A binder at this site on a nitroreductase family deazaflavin-dependent oxidoreductase from Cryobacterium faces a mixed chemical problem. Aromatic and aliphatic side chains need covering, nearby arginines and a glutamate need partners or water, and glycine-rich stretches offer little but backbone.

Target sequence: MSDFNEQIISEFRENNGHVTTAGFGSNLVLLHTTGARTGAERVSPVMSIRDGDAWLVVASAGGRPQHPAWYFNLLSHPETSIETPEGTVAVTATDLDGDEHARAWAKIIALAPGFAGYQERAVERRIPVLRLVRNA

Starting nanobody (VHH): QVQLVESGGGLVQVGGSLRLSCVVSGSLDVFYLLGWYRQAPGKRREMVADIDSFGETEYAGSVKGRFTISRDNAKKTSYLQMNNVKPEDTGVYYCRLFYASSYWGQGTQVTVSS

Computed backbone of the complex, before any changes:
Amino acid sequence: MSDFNEQIISEFRENNGHVTTAGFGSNLVLLHTTGARTGAERVSPVMSIRDGDAWLVVASAGGRPQHPAWYFNLLSHPETSIETPEGTVAVTATDLDGDEHARAWAKIIALAPGFAGYQERAVERRIPVLRLVRNA
Amino acid sequence: QVQLVESGGGLVQVGGSLRLSCVVSGSLDVFYLLGWYRQAPGKRREMVADIDSFGETEYAGSVKGRFTISRDNAKKTSYLQMNNVKPEDTGVYYCRLFYASSYWGQGTQVTVSS
């Protein structure tokens, strides 16, 4: 985790999810994951959009060749929590495929066009989108 | 209309330092990746370093430990700090933006002299 990420997390928590200094606004959640290999707890700021009562999160890693570590961690331990502007929510993650991925991807790039550029850069992988659903 | 302008190139002695800047102009959100690439005469353009919107970086092996990429989201600017430069660092350095599409700057010449 970079010093920049630590700054984002601190500002998120101090400002009810609004991150002005880094320019993200209210477009983030803080994703909690458990290390797939280590068991260590991690917090990652990620771009998120609402999809009905759920959240979509994008494993873009800036279009780099490898998925981000949090993607694998979340697949290994899909029941976790997210910090949102309105509070902490217990969720279960599903890795989208097929038409669900395509629909989610269209929503994401409509809001954040830069993700289309990330997919262009990621020639050898399709960028994953996960749907996070609030636990009962 | 997104535009990239590089600056800071020039002549630098072996072992010296130079700082390149890339300013992005235009209407865009924060979710973009900025990279630095370089091209020596007769060679392919190669990646040097990149930085995503969350500050995560990658470096080519040949520059790791000597070059540092950074960004200032408020100024829409990326910096490439080049330390301990070597003759093989000579080339035209291009800023590249990955946003809705991919964009290149016009390039800035870096020449490492003995």

All structures and binding effects here are predicted by computation, not measured. Numbering runs sequentially along each chain, with no antibody scheme, and residues belong to the nanobody unless marked as the target's. Each mutant is made from and compared with the reference, the best design so far, which is initially the starting nanobody.

## Leu33Ile and Phe98Gln

Leu33Ile in CDR1 with Phe98Gln in CDR3 is predicted to be tolerated, and the reference stays. Ile33 keeps leucine's contacts with target Tyr118 and Arg121 but not target Gly62, while Gln98 only grazes the arginine that the phenyl ring lay against. Phe54 gains target Ile8, which may offset losses here and elsewhere.

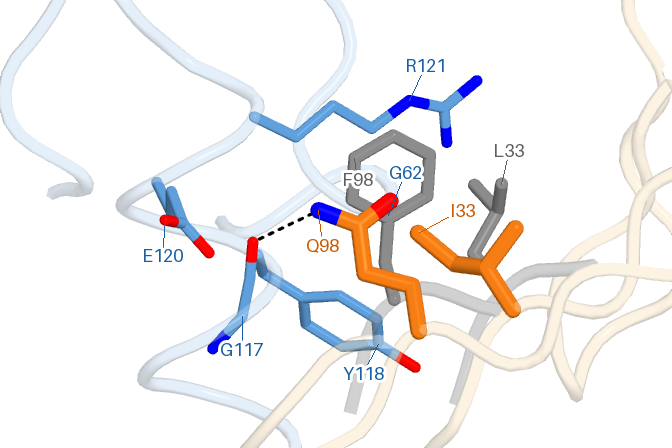
Leu33Ile and Phe98Gln, with old side chains gray, new ones orange, and target residues including Gly62, Tyr118 and Arg121 blue. Dashes in these pictures mark polar contacts in a single prediction; the text counts only contacts that most of the models share.

## Phe98Gly

With Phe98Gly, predicted binding is reduced. Removing the ring ends its contact with target Arg121, and Ala100 slips from target Pro113. Glutamine also gives up most of the arginine contact in the tolerated pair above, so added loop flexibility may be part of glycine's cost.

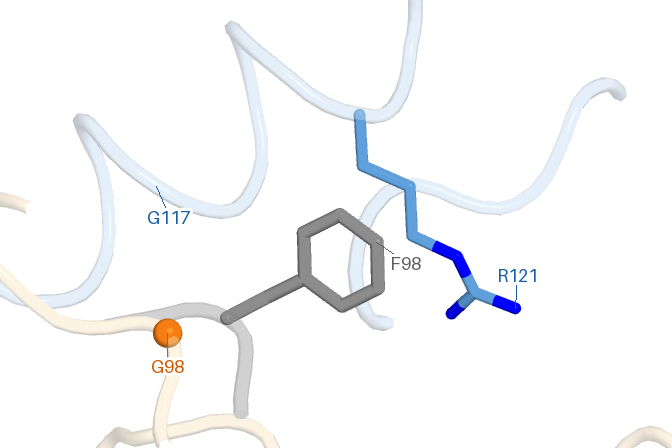
Phe98Gly beside target Gly117 and Arg121.

## Asp50Gln and Gly55Trp

The CDR2 pair Asp50Gln and Gly55Trp leaves predicted binding essentially unchanged and is not kept. Position 50 loses its salt bridges to target Arg64 and Arg121, though Glu58 picks up the latter. Tryptophan lies against target Phe4 and Ala22, where glycine offered almost nothing, so gains and losses may cancel.

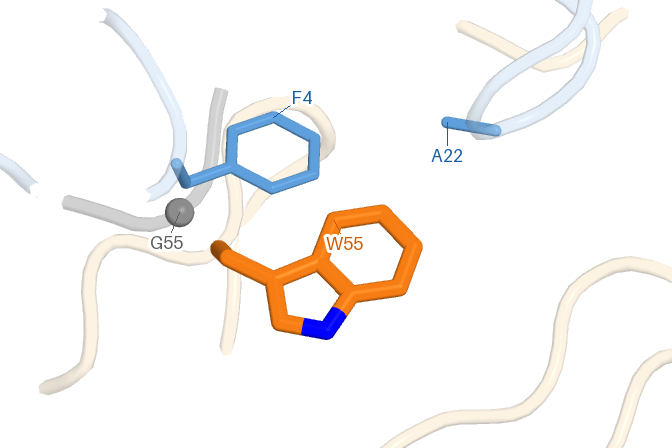
Gly55Trp with target Phe4 and Ala22.

## Leu33Ile

On its own, Leu33Ile is predicted to be damaging. Leucine fits against target Gly62, Tyr118 and Arg121, whereas the mutant cannot be placed reliably on the target. Branching next to the backbone may suit this spot poorly, although the contacts do not explain why it is tolerated alongside Phe98Gln.

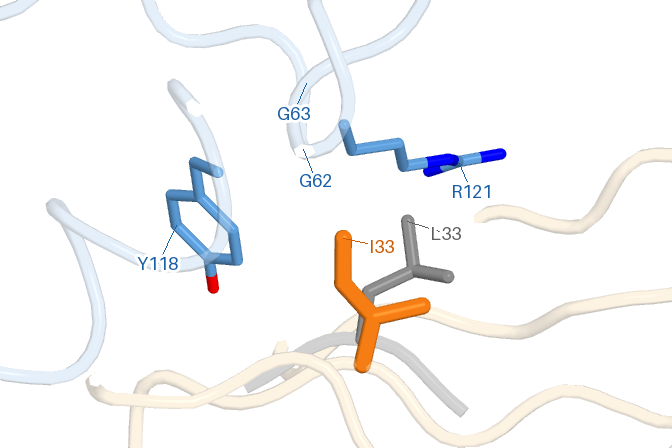
Leu33Ile among target Gly62, Gly63, Tyr118 and Arg121.

## Glu56Asn

Glu56Asn in CDR2 is predicted to be tolerated, without displacing the reference. The hydrogen bond to target Asn5 disappears, while the backbone hydrogen bond to target Arg64 survives. The glutamate side chain therefore seems to contribute little.

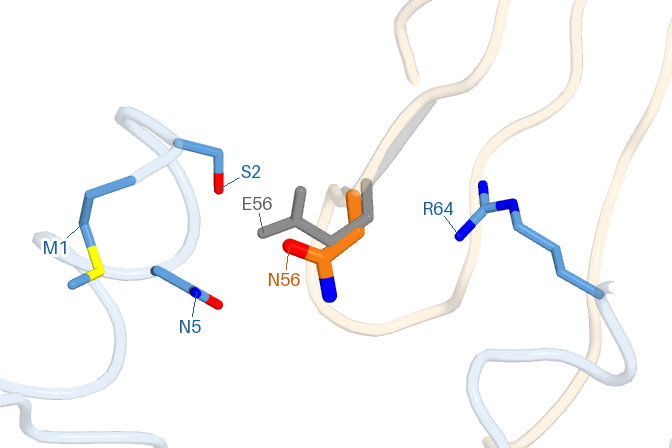
Glu56Asn near target Ser2, Asn5 and Arg64.

## Ala100Gly

Predicted binding is reduced by Ala100Gly in CDR3. Alanine rests on target Pro113, but glycine merely skims that helix. The backbone hydrogen bond between Tyr99 and target Gly117 also goes, as do some Phe31 contacts, suggesting that even a methyl group helps hold this loop in position.

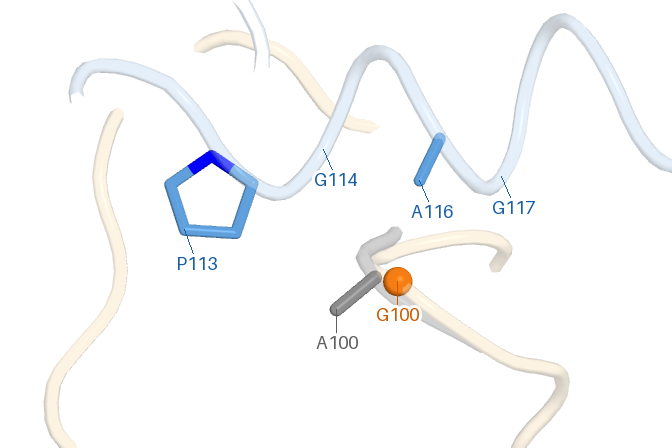
Ala100Gly alongside target Pro113, Gly114, Ala116 and Gly117.

## Tyr99Glu

Tyr99Glu, also in CDR3, is predicted to be damaging. Tyrosine covers target Gly114 and bonds backbone to backbone with target Gly117; the mutant yields no dependable model of the complex. A ring plausibly suits this flat surface better than a carboxylate that prefers water.

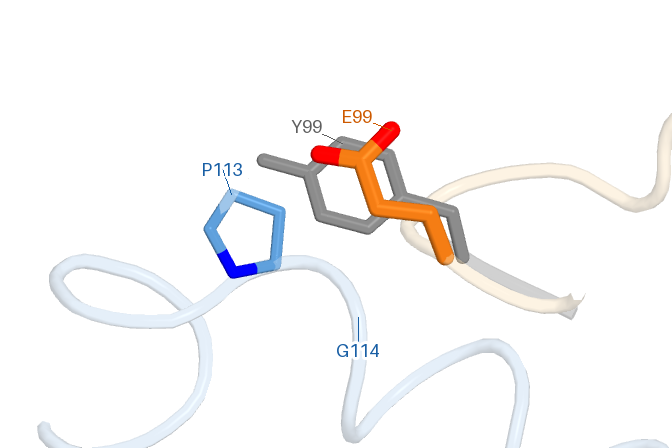
Tyr99Glu with target Pro113 and Gly114.

## Gly55Arg

Gly55Arg in CDR2 is predicted to be advantageous, and this mutant becomes the reference. Glycine hardly reaches target Ser2 and Phe4, whereas arginine lies against that phenylalanine, as its long chain and flat end are well suited to do. Elsewhere, Phe54 trades target Val46 for target Ile8, Phe98 reaches target Gly117, and the Ser102 backbone bonds to target Glu120. These shifts may share in the benefit.

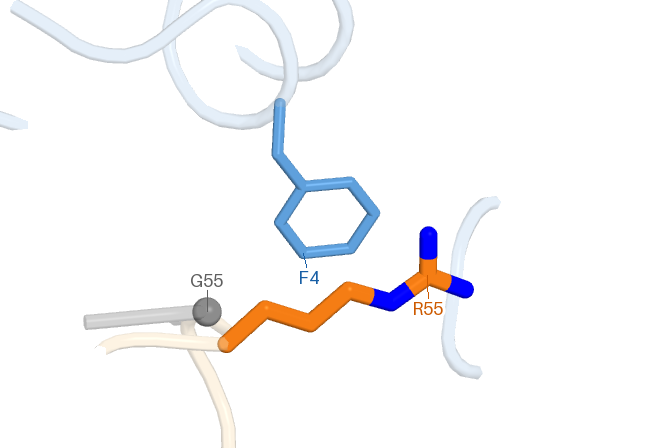
Gly55Arg next to target Phe4.

## Asp50Asn

Predicted binding is improved by Asp50Asn, which joins Arg55 in the reference. The salt bridges to target Arg64 and Arg121 give way to a glancing contact with the latter, and Glu56 and Ser102 lose hydrogen bonds. These losses do not explain the gain. With Asp52 and Glu58 nearby, another carboxylate may cost more in repulsion and lost hydration than it returns.

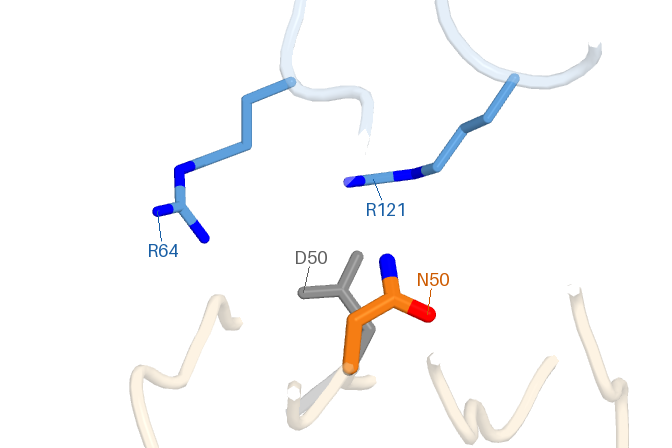
Asp50Asn with target Arg64 and Arg121.

## Phe31Asn and Ala100Asn

Together, Phe31Asn in CDR1 and Ala100Asn in CDR3 are predicted to be advantageous, and both enter the reference. Phe31 spreads across target Phe24, Asn27, Leu28, Met47 and Phe115; the smaller Asn31 touches target Met47 and Tyr118 and hydrogen-bonds to that tyrosine. Asn100 settles on target Pro113, which alanine by now only brushes, and Ser102 regains its hydrogen bond to target Glu120. Polar pairing may outweigh the lost aromatic contact, but neither substitution can be credited alone.

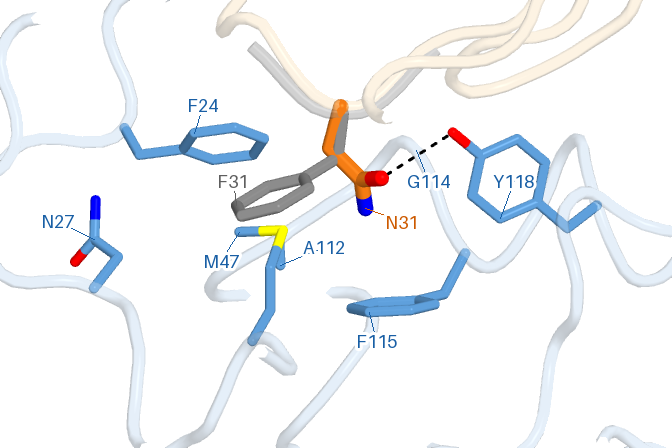
Phe31Asn amid target residues including Phe24, Met47, Phe115 and Tyr118.

## Ser53Met

Ser53Met in CDR2 leaves predicted binding about the same and is not carried forward. Methionine keeps serine's contact with target Phe24 and extends to target Met47, while Leu33 loses target Gly62. There appears to be room for a longer nonpolar side chain, but no net reward.

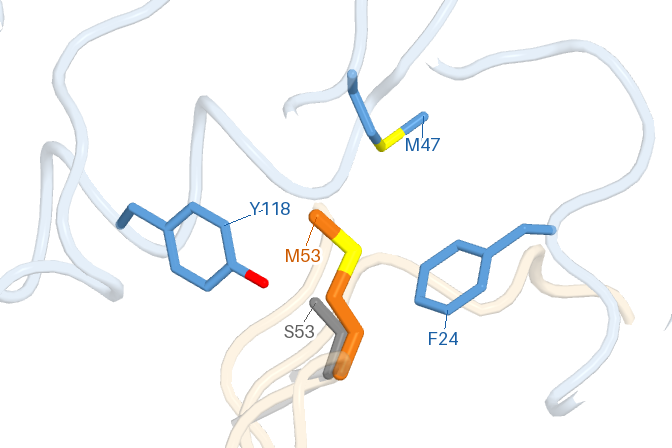
Ser53Met near target Phe24, Met47 and Tyr118.

## Tyr32Trp and Phe54Leu

Combining Tyr32Trp in CDR1 with Phe54Leu in CDR2 is predicted to be severely damaging. Position 32 retains its backbone hydrogen bond to target Tyr118. Phe54, however, spans target Ile8, Phe24, Leu28 and Pro45, and leucine reaches only target Phe24. Asn31 and Ser102 also lose hydrogen bonds. An underfilled hydrophobic patch is a likely cause, though the bulkier tryptophan may contribute.

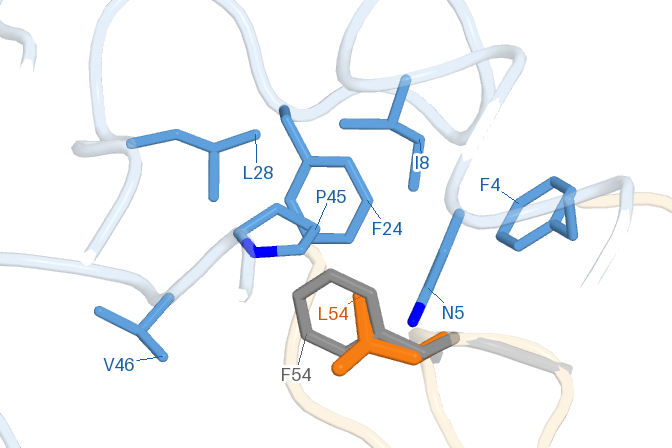
Phe54Leu with target residues including Ile8, Phe24, Leu28 and Pro45.

## Val30Ala

Val30Ala in CDR1 reduces predicted binding. Alanine still meets target Gly23 and Phe24, presumably with less nonpolar surface than valine. The salt bridge that Glu58 makes to target Arg64 in the reference is also lost, a change the local contacts do not explain.

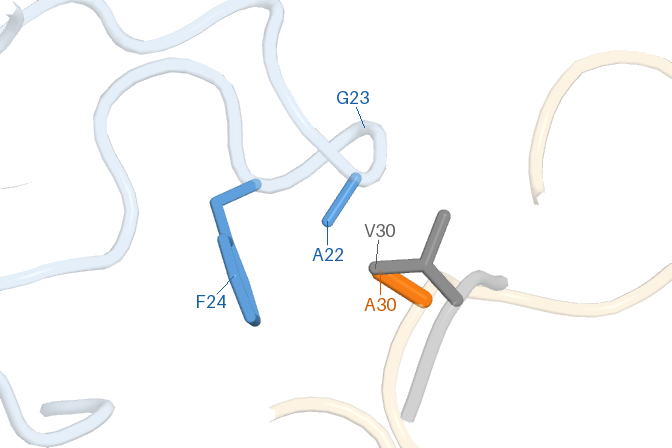
Val30Ala beside target Ala22, Gly23 and Phe24.

## Ser101Glu

Predicted binding is greatly reduced with Ser101Glu in CDR3. Serine sits at the fringe of target Gly117 and Glu120, and the new glutamate remains close to that acid. Repulsion between like charges is the probable cause, consistent with Ser102 losing a hydrogen bond to target Glu120. The bridge from Glu58 to target Arg64 goes too.

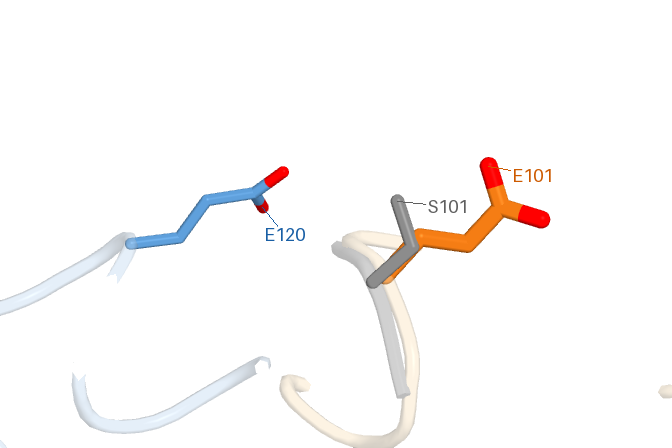
Ser101Glu and target Glu120.

## Leu33Glu

Leu33Glu is predicted to be strongly damaging. Leucine contacts target Gly62 and Arg121, and no trustworthy arrangement emerges for the mutant, despite the possible charge pairing. Taken with the isoleucine results, this suggests that both leucine's shape and its nonpolar character matter.

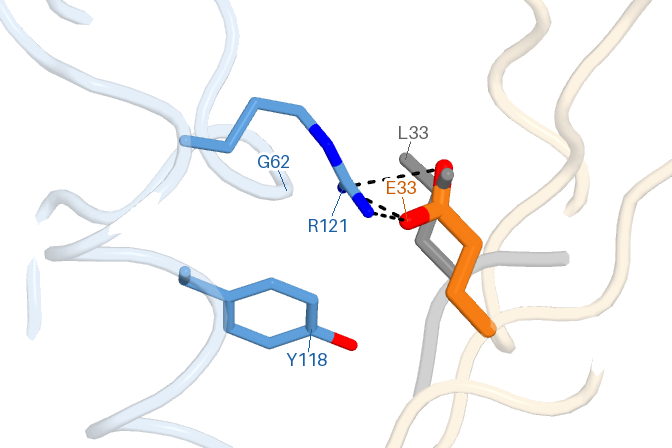
Leu33Glu among target Gly62, Tyr118 and Arg121.

## Asn31His and Phe98Tyr

The mutant carrying Asn31His and Phe98Tyr has reduced predicted binding. Histidine adds contacts with target Phe24 and Phe115 but lacks asparagine's hydrogen bond to target Tyr118, which now bonds to Ser53. Tyr98 meets target Gly117 and Arg121 just as phenylalanine does. The contacts point toward position 31, although a cost from the added hydroxyl cannot be excluded.

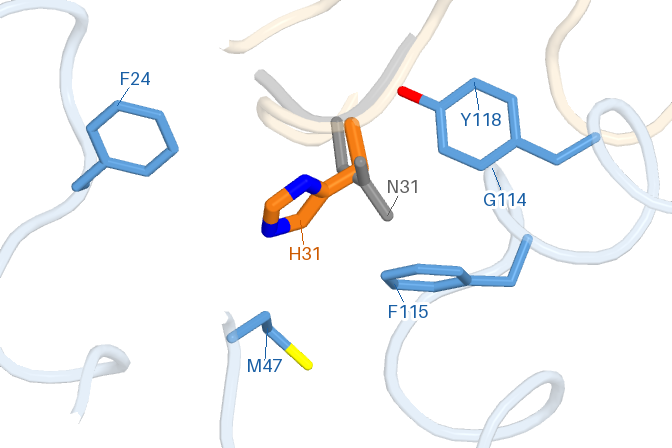
Asn31His with target Phe24, Met47, Gly114, Phe115 and Tyr118.

## Arg55His and Tyr99Arg

Arg55His with Tyr99Arg sharply reduces predicted binding. In the reference, Arg55 lies against target Phe4, and Tyr99 covers target Pro113 and Gly114. The mutant's placement is too uncertain to read contacts from. Losing the tyrosine ring may matter, as Tyr99Glu suggests, but the histidine's share is unknown.

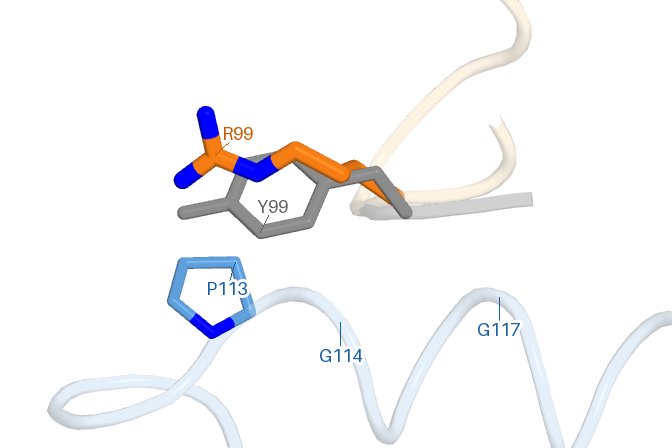
Tyr99Arg near target Pro113, Gly114 and Gly117.

## Asp29Ser and Phe98Gly

Asp29Ser in CDR1 with Phe98Gly is predicted to be highly damaging. Asp29 makes only marginal contact with target Ala112 and Pro113, whereas Phe98 sits against target Gly117 and Arg121. The mutant gives no reliable complex. Glycine is the likelier cause, given its effect on the starting nanobody, though Asp29Ser may add to it.

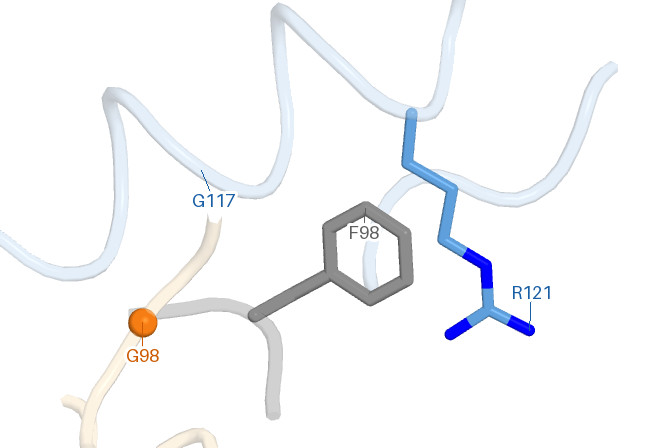
Phe98Gly with target Gly117 and Arg121.

## What the target wants

The best design carries Phe31Asn, Asp50Asn, Gly55Arg and Ala100Asn. Its predicted binding is greatly improved over the start, and its interface is modelled with confidence.

Final sequence: QVQLVESGGGLVQVGGSLRLSCVVSGSLDVNYLLGWYRQAPGKRREMVANIDSFRETEYAGSVKGRFTISRDNAKKTSYLQMNNVKPEDTGVYYCRLFYNSSYWGQGTQVTVSS

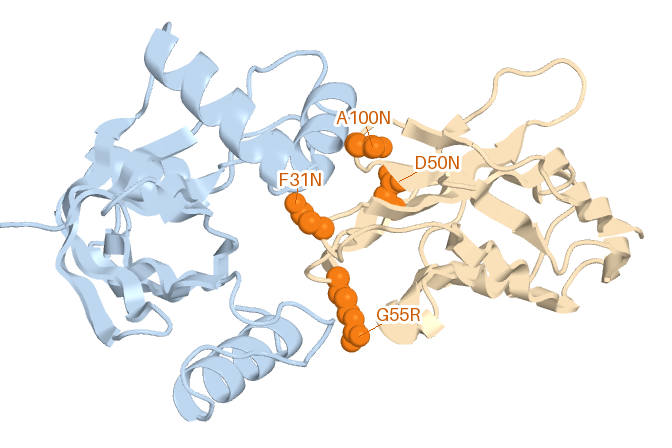
The final complex, with the target pale blue, the nanobody pale orange and the substituted side chains as orange spheres.

On the hydrophobic side, the predictions favor valine at 30 and probably an aromatic ring at 54 around target Phe24, with arginine at 55 reaching target Phe4. Along the helix from target Pro113 to Arg121, they favor leucine at 33, tyrosine at 99 and a side chain such as phenylalanine at 98. Asparagines at 31 and 100 are favored as a pair, and Asn31, the Tyr32 and Tyr99 backbones and Ser102 supply hydrogen bonds to this helix.

Charge is favored selectively: Asp52 and Glu58 pair with the target's arginines, while position 50 does better as neutral asparagine. Positions 53 and 56 show some latitude. The predictions argue against glycine at 98 or 100, glutamate at 33, 99 or 101, a lone switch to isoleucine at 33, and shrinking the side chains at 30 and probably 54.